# Editing a minibinder against a zinc-ribbon domain-containing protein

A phenylalanine, set among alanines on a helix, is the most distinctive residue of the site considered here. It belongs to a zinc-ribbon domain-containing protein from Eubacteriales, and the largely helical site runs from this nonpolar region to a polar stretch bearing serines and charged side chains. The binder is an 87-residue minibinder that meets it with two helices. All structures and binding outcomes described here are computed, not measured.

Target sequence: MATFDDVVDKAKDFAETAGKKAERVVEISRLKLQVSQINSDIRRAYEKLGSAVYNMKKANYEDADLISSVVEEIDGFVEERASTEAKLAALKNQVVCDTCGAKNPQEAVYCVKCGSRLMDAEG

Starting design: QSEEERRRERREEERRRREREEFLEFVRHEIEFLERALADSRQRLDRLRNDGNDRFQYINVRDEIERLEDKLDFFEVLEEVIEIALQ

Backbone model:
């Protein structure tokens, strides 16, 4: 295992062996972790921006291109986070049928494809 | 046929099982590492809160704790999936 990407790839292999519900759970965990990592990247970019502005004020100079570059970096991370959160929300709102593997709305009682009863019947 | 083919298949199955068990041990080791890192970070957060000082550092440590918690959750899920696959 040389990198985290290698760990993720191996995790997906085990999840495929364990079934489609395991694949969904592993992917949800991976996306949650990815959001947390992007949040860290955003925080570091804000720190970079703040440091740049502080140094410019202390040295009495300006560099608008540097500020714009860091803002663009932050915009990129914010967009990546929004995309990742959308994927996560979509997965959390799905239930995978044990019988046919079809994706169903979270609140479904019966599979939309095959009609099998889904596990999360209300109690 | 043949008993040698069955023996080869059992050796292959044992090798794959051993490789899976080794990966499970790696995952468990990562969990232990992450649990210690999380404990250290939580202790640091408590110190920053008690000193009533650098809000910037406090927020950074809090965000790092969230990242470590999500990473720990990922490895704990992976541990469970591997254990199911080894049954």
């Amino acid at each position: 295992m040389a990198t985290f990407d290698d760990v993720v790839d191996k995790a997906k292999d085990f999840a495929e062996t364990a079934g489609k519900k395991a694949e969904r759970v592993v992917e949800i965990s991976r996306l949650k972790l990815q959001v947390s990592q992007i949040n860290s990247d955003i925080r570091r970019a804000y720190e970079k921006l703040g440091s740049a502005v502080y140094n410019m004020k202390k040295a009495n100079y300006e560099d608008a291109d540097l500020i714009s570059s860091v803002v663009e970096e932050i915009d990129g991370f914010v967009e990546e986070r929004a995309s990742t959160e959308a994927k996560l929300a979509a997965l959390k709102n799905q239930v995978v049928c044990d019988t046919c593997g079809a994706k169903n709305p979270q609140e479904a009682v019966y599979c939309v494809k095959c009609g099998s009863r889904l596990m999360d019947a209300e109690g | 046929q043949s008993e040698e083919e069955r023996r080869r298949e059992r050796r292959e199955e044992e090798r794959r099982r051993r490789e899976r068990e080794e990966f499970l041990e790696f995952v468990r080791h990562e969990i232990e590492f992450l649990e210690r890192a999380l404990a250290d970070s939580r202790q640091r957060l408590d110190r920053l809160r008690n000193d009533g000082n650098d809000r910037f550092q406090y927020i950074n440590v809090r965000d790092e704790i969230e990242r470590l918690e999500d990473k720990l959750d990922f490895f704990e899920v992976l541990e469970e999936v591997i254990e199911i696959a080894l049954q």

Each mutant carries one edit to the parent, meaning the best design so far.

## D70N

Introducing D70N into the binder raises its predicted affinity for the target. Asp70, on the binder's second helix, lies against the target's Lys32, Leu33 and Ser36 and hydrogen-bonds to the serine. Asparagine keeps that bond and the Leu33 contact but leaves Lys32. Elsewhere, binder Phe23 reaches target Val7, and binder Asn60 loses its hydrogen bond to target Arg43. A neutral amide may be easier to bury beside a leucine than a carboxylate is. This mutant becomes the parent.

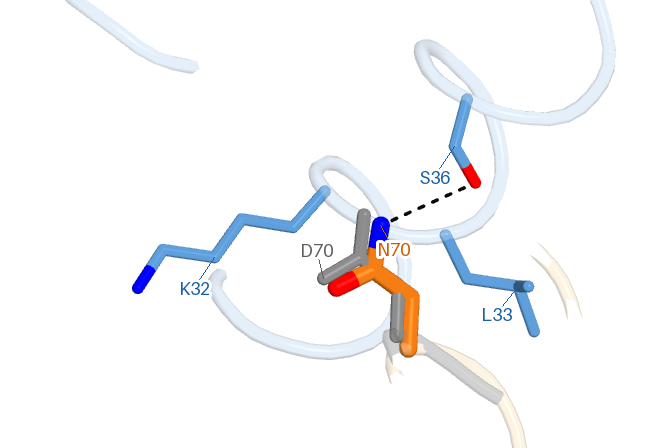
The D70N edit beside target Lys32, Leu33 and Ser36, with the old side chain in gray, the new one in orange and target residues in blue. Dashes in these pictures mark polar contacts in a single prediction; some don't hold up in repeat predictions, and the text doesn't count them.

## E66Y

In the E66Y mutant, the modelled bond with the target is weaker than in the parent. Glu66, on the second helix, only grazes target Ser36. Tyrosine rests against that serine, but binder Asn60 loses its hydrogen bond to target Glu47. A large ring probably gains little from so small and polar a partner, and it may disturb the neighbouring contacts. The edit is dropped.

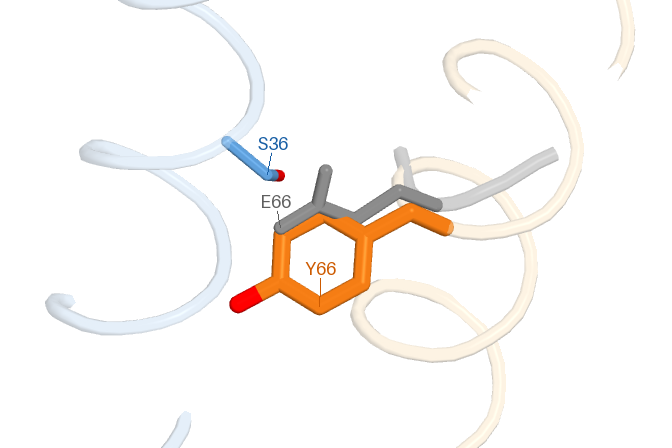
The E66Y edit near target Ser36.

## V81I

Versus the parent, the V81I mutant is predicted to be by far the weaker binder. Val81, late in the second helix, nestles among the target's Phe14, Ala15, Ala22 and Val26. Isoleucine loses Val26, and although binder Asp63 settles against target Arg43, other contacts go: binder Phe23 with target Val7, binder Val77 with target Val26, and binder Ala85 with target Thr17. The space seems closely matched to valine, so that even one more carbon could shift the helices. Valine stays.

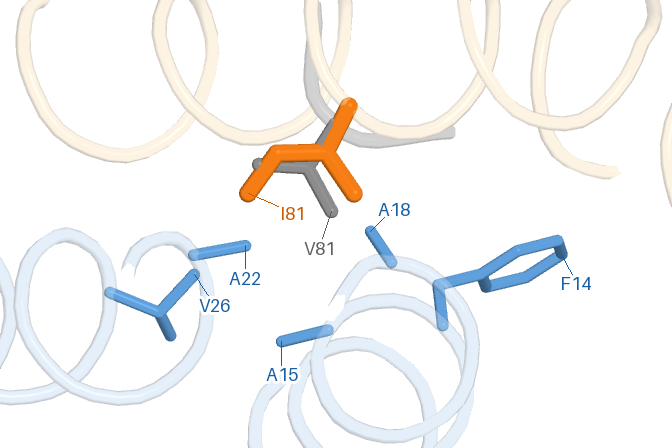
The V81I edit among target Phe14, Ala15, Ala18, Ala22 and Val26.

## I59R

With I59R, the binder appears in the model to bind the target about as tightly. Ile59, on the second helix, leans on target Arg43, and the replacement puts a second positive charge close to it. Repulsion might be expected, and the contacts do not explain the lack of a penalty. The parent is retained.

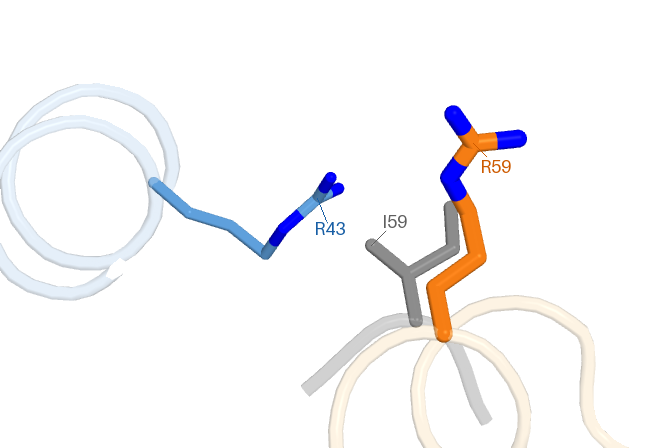
The I59R edit next to target Arg43.

## L78M

Introducing L78M into the binder sharply lowers its predicted affinity. Leu78, on the second helix, sits on target Ala11 in the nonpolar part of the site. The mutant yields no reliable bound structure, so its contacts cannot be read. Methionine is also hydrophobic, but it is unbranched and more flexible, which suggests that leucine's shape matters here. The edit is discarded.

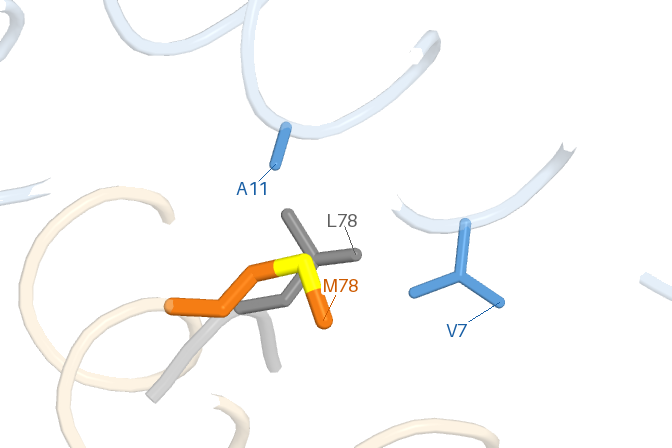
The L78M edit near target Val7 and Ala11.

## L78F

In the L78F mutant, the computed bond with the target is much weaker than in the parent. Again the complex cannot be modelled with confidence. A flat, rigid ring may not fit where leucine meets target Ala11. Taken with the methionine result, this implies that hydrophobicity alone is insufficient at this position, and Leu78 remains.

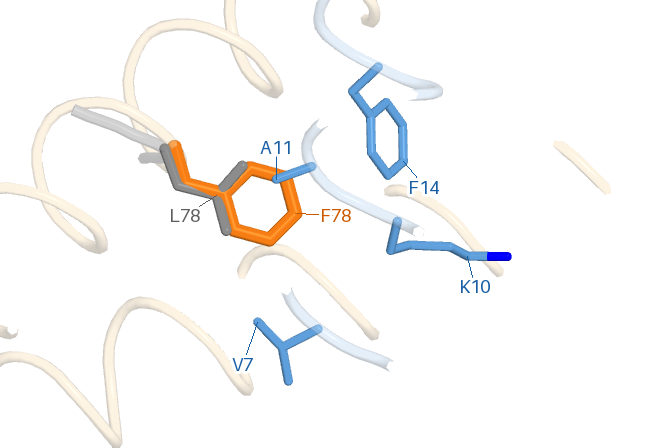
The L78F edit near target Val7, Lys10, Ala11 and Phe14.

## F74I

Versus the parent, the F74I mutant is expected to be a far weaker binder. Phe74, on the second helix, touches the target's Phe4, Ser29, Arg30 and Leu33, bridging parts of the chain that are distant in sequence. With isoleucine, no dependable binding arrangement emerges. The smaller side chain, branched close to the backbone, presumably cannot span the space that the ring fills. Phenylalanine is kept.

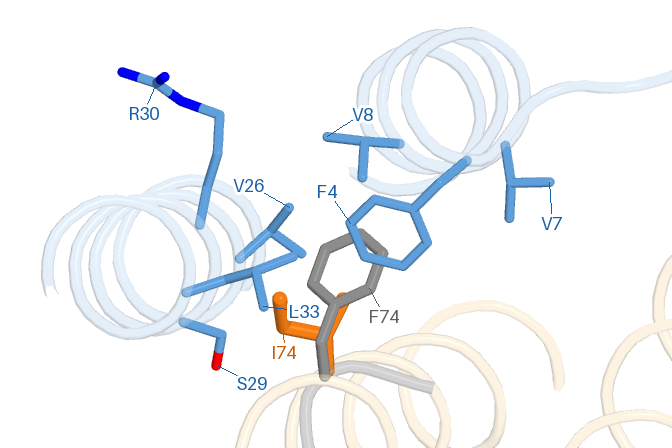
The F74I edit amid target Phe4, Val7, Val8, Val26, Ser29, Arg30 and Leu33.

## D63Q

With D63Q, the binder appears by computation to hold the target just as tightly. Asp63, on the second helix, forms a salt bridge with target Arg43, whereas the neutral glutamine simply rests against it. Exposed ion pairs often contribute little because water competes for both partners, and that may apply here. The parent is unchanged.

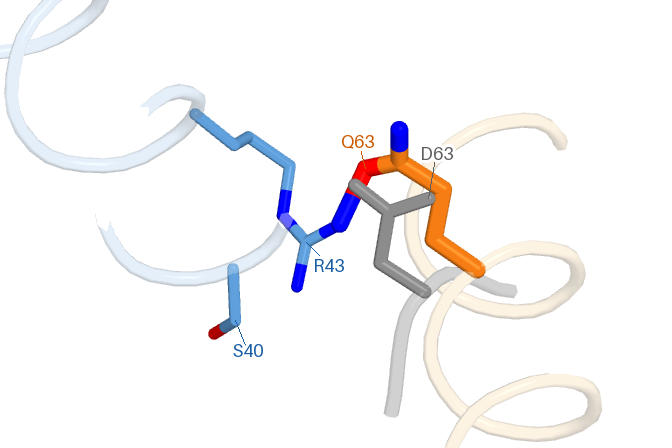
The D63Q edit beside target Ser40 and Arg43.

## V77I

Introducing V77I into the binder lowers its predicted affinity. Val77, on the second helix, lies across the target's Val25 and Val26. Isoleucine keeps only Val25, and one turn along, binder Val81 parts from target Ala22. As at position 81, the larger side chain ends up with less contact, probably because it props apart surfaces that already fit. The edit is not kept.

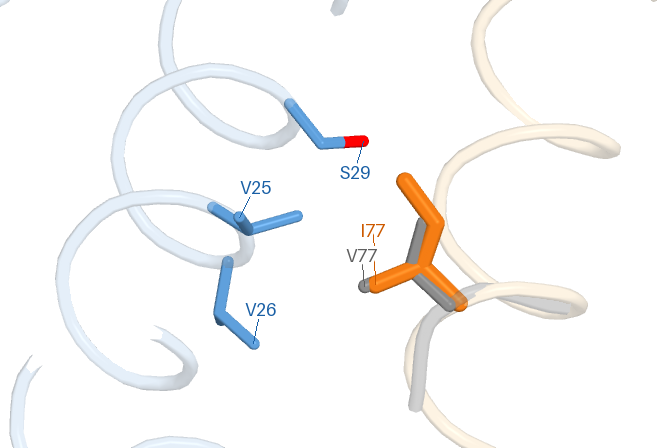
The V77I edit facing target Val25, Val26 and Ser29.

## A85L

In the A85L mutant, the predicted bond with the target is much stronger than in the parent. Ala85, near the end of the second helix, reaches only target Thr17, while leucine also covers target Phe14 and Ala18. On the first helix, binder Glu19 gains a salt bridge to target Lys10 and binder Phe23 meets target Met1, although binder Val81 draws away from target Ala15 and Ala22. The likeliest source of the gain is that leucine buries nonpolar surface beyond alanine's reach. This mutant is the new parent.

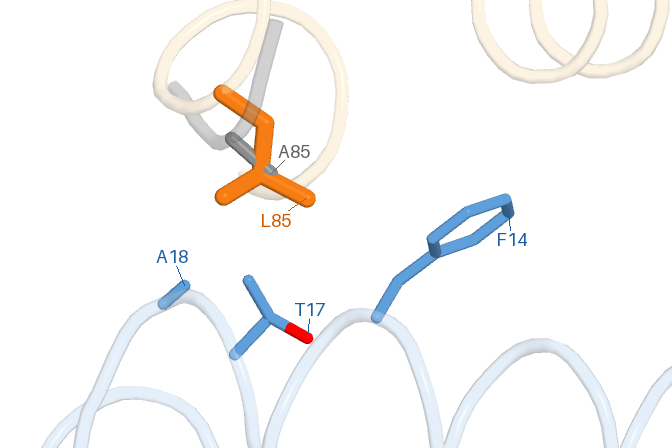
The A85L edit against target Phe14, Thr17 and Ala18.

## D63Q revisited

Versus the new parent, the D63Q mutant is predicted to be an equally good binder. Here Asp63 both lies against target Arg43 and pairs with its charge. Glutamine substitutes a hydrogen bond to that arginine and touches target Asn39. In both backgrounds, then, the salt bridge seems replaceable. Aspartate is left in place.

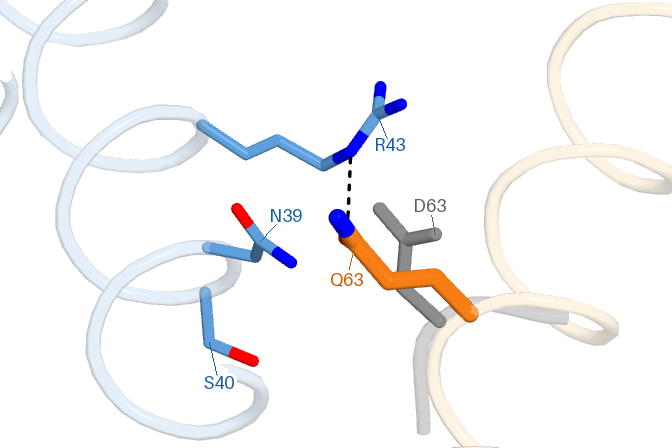
The D63Q edit near target Asn39, Ser40 and Arg43.

## E66A

With E66A, the binder appears to bind about as tightly in the model. In this parent Glu66 rests on target Ser36, which alanine scarcely reaches. Neither the charge nor the contact seems to matter much, so the earlier penalty for tyrosine more plausibly reflects its bulk than the loss of glutamate. The edit is not adopted.

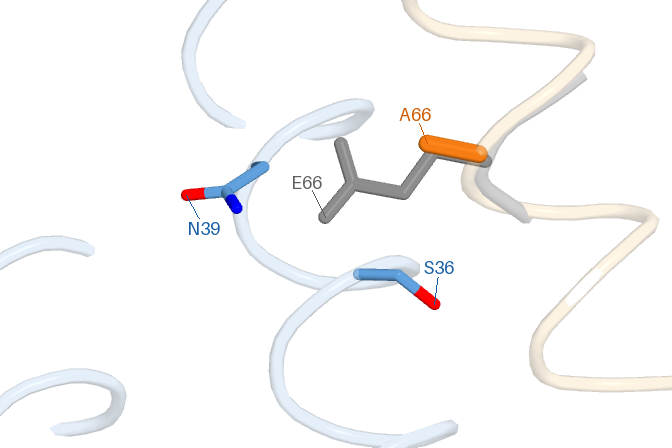
The E66A edit near target Ser36 and Asn39.

## F23E

Introducing F23E into the binder greatly lowers its computed affinity. Phe23, on the first helix, covers the target's Met1, Lys10 and Phe14. Glutamate stays against Lys10 and Phe14 but loses Met1, and it forms no salt bridge with the lysine. Exchanging a broad ring for a charge in these largely nonpolar surroundings probably both sacrifices packing and incurs a cost for shedding water. Phe23 is retained.

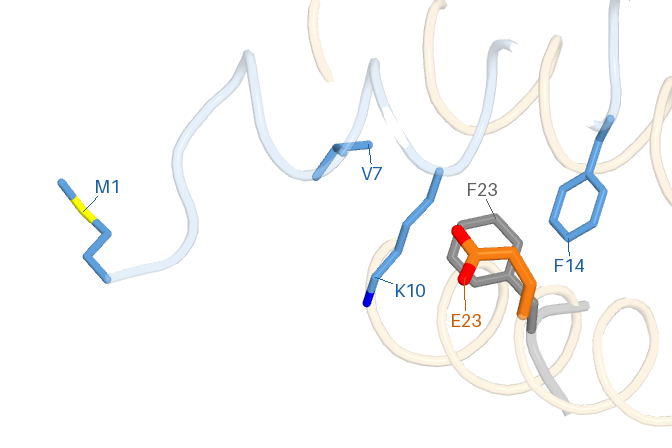
The F23E edit near target Met1, Val7, Lys10 and Phe14.

## V81A

In the V81A mutant, the modelled bond with the target is far weaker than in the parent. Val81 now lies against target Phe14. Alanine loses that contact and only brushes target Ala18 and Val26, while the salt bridge from binder Glu19 to target Lys10 disappears. Alanine probably leaves a gap where isoleucine caused crowding, pointing to a narrow tolerance for size. Valine stays.

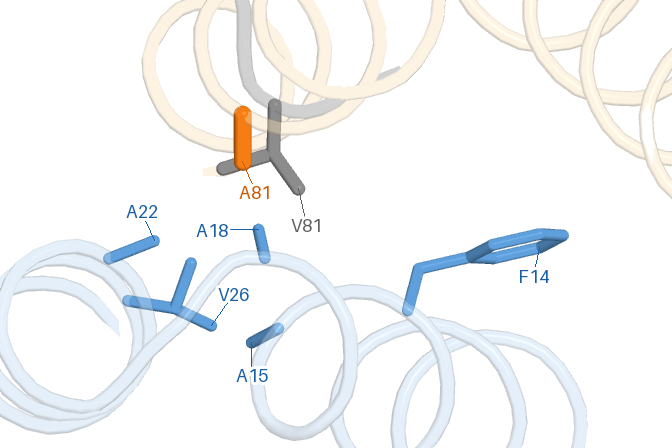
The V81A edit among target Phe14, Ala15, Ala18, Ala22 and Val26.

## F26Y

Versus the parent, the F26Y mutant is expected to bind equally well. Phe26, on the first helix, contacts the target's Met1 and Val7, and tyrosine does the same. The ring appears to do the work, with the added hydroxyl tolerated but finding no partner on the target. The parent stands.

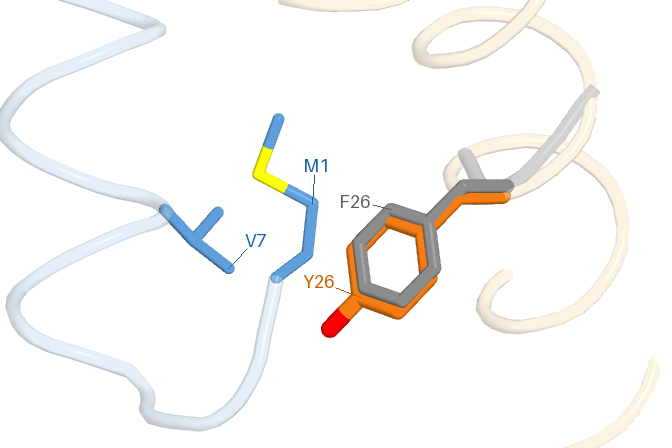
The F26Y edit beside target Met1 and Val7.

## R20Y

With R20Y, the binder appears to grip the target about as tightly in the prediction. Arg20, on the first helix, lies against target Phe14. Tyrosine preserves the contact, and binder Glu19 now touches that phenylalanine too. A guanidinium group and an aromatic ring can both sit favorably against a phenyl ring, which may make them interchangeable here. Arginine is kept.

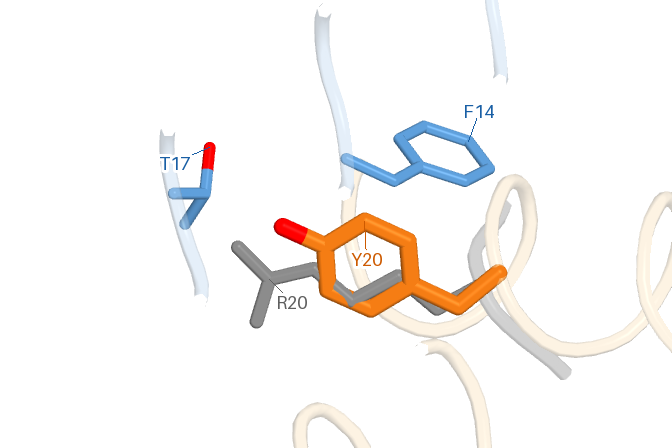
The R20Y edit near target Phe14 and Thr17.

## R67I

Introducing R67I into the binder raises its predicted affinity. Arg67, on the second helix, touches target Gln37 without forming a salt bridge. Isoleucine contacts both Gln37 and Ser36 of the target, and binder Phe56 comes to rest on target Glu47. A compact nonpolar side chain may seat better than a long, flexible one, and removing a positive charge could help on a target helix that carries Lys32 and Arg43. This mutant becomes the parent.

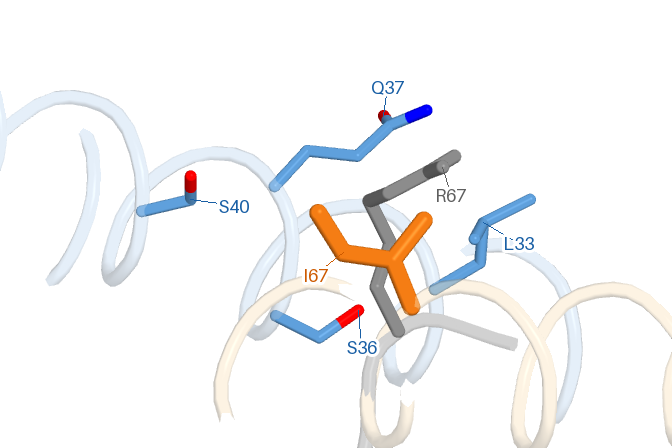
The R67I edit facing target Leu33, Ser36, Gln37 and Ser40.

## D73E

In the D73E mutant, the computed bond with the target is about as strong as in the parent. Asp73, on the second helix, makes only glancing contact with target Ser29. The longer glutamate reaches target Lys32 and forms a salt bridge, but solvation and the cost of ordering two flexible side chains may cancel the benefit. The edit is not carried forward.

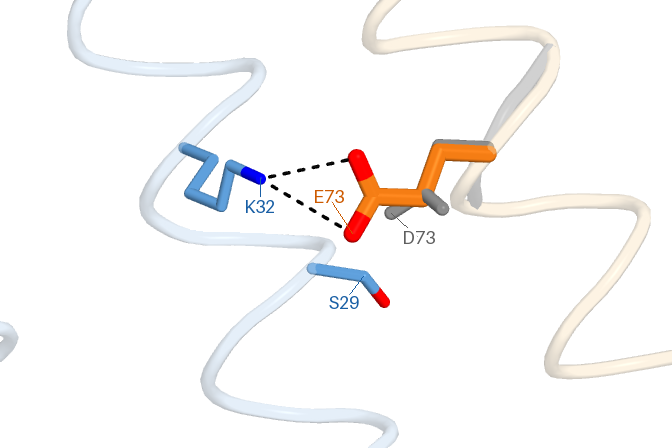
The D73E edit near target Ser29 and Lys32.

## The final design

The best design carries D70N, A85L and R67I. It is predicted to bind far more strongly than the starting design, and its interface is modelled with confidence.

Final sequence: QSEEERRRERREEERRRREREEFLEFVRHEIEFLERALADSRQRLDRLRNDGNDRFQYINVRDEIEILENKLDFFEVLEEVIEILLQ

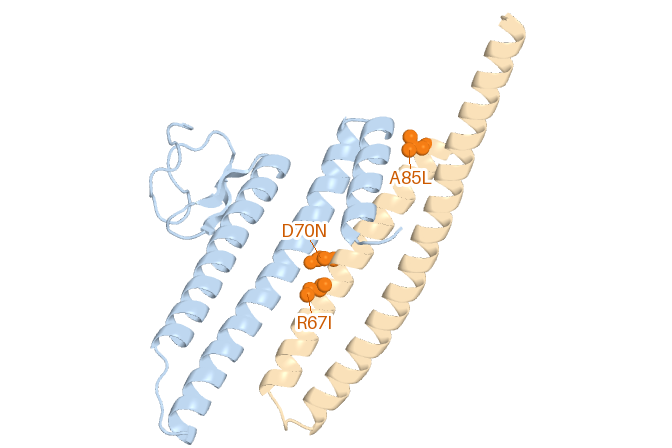
The whole final complex, with the target in pale blue, the binder in pale orange and the side chains that differ from the start as orange spheres.

## What the target wants from a binder

The predictions favor closely fitted nonpolar side chains over the target's hydrophobic region. On the binder, these are phenylalanine at 74, leucine at 78 over target Ala11, and valine at 77 and 81. Around target Phe14, they also favor phenylalanine at binder position 23 and leucine at 85, the one place where a larger side chain brings a predicted gain. Binder positions 20 and 26 are more permissive, each accepting tyrosine.

Along the polar stretch, the predictions favor uncharged binder residues near target Ser36: isoleucine at 67, and asparagine at 70, which in the final model hydrogen-bonds to that serine and to the backbone of target Lys32. Removing the salt bridge at binder position 63 or adding one at 73 makes little predicted difference.

The changes to avoid, according to the predictions, are a charge in place of the binder's Phe23, a bulky ring at 66, and alterations of size or shape at 74, 77, 78 and 81, even when the replacement is itself hydrophobic.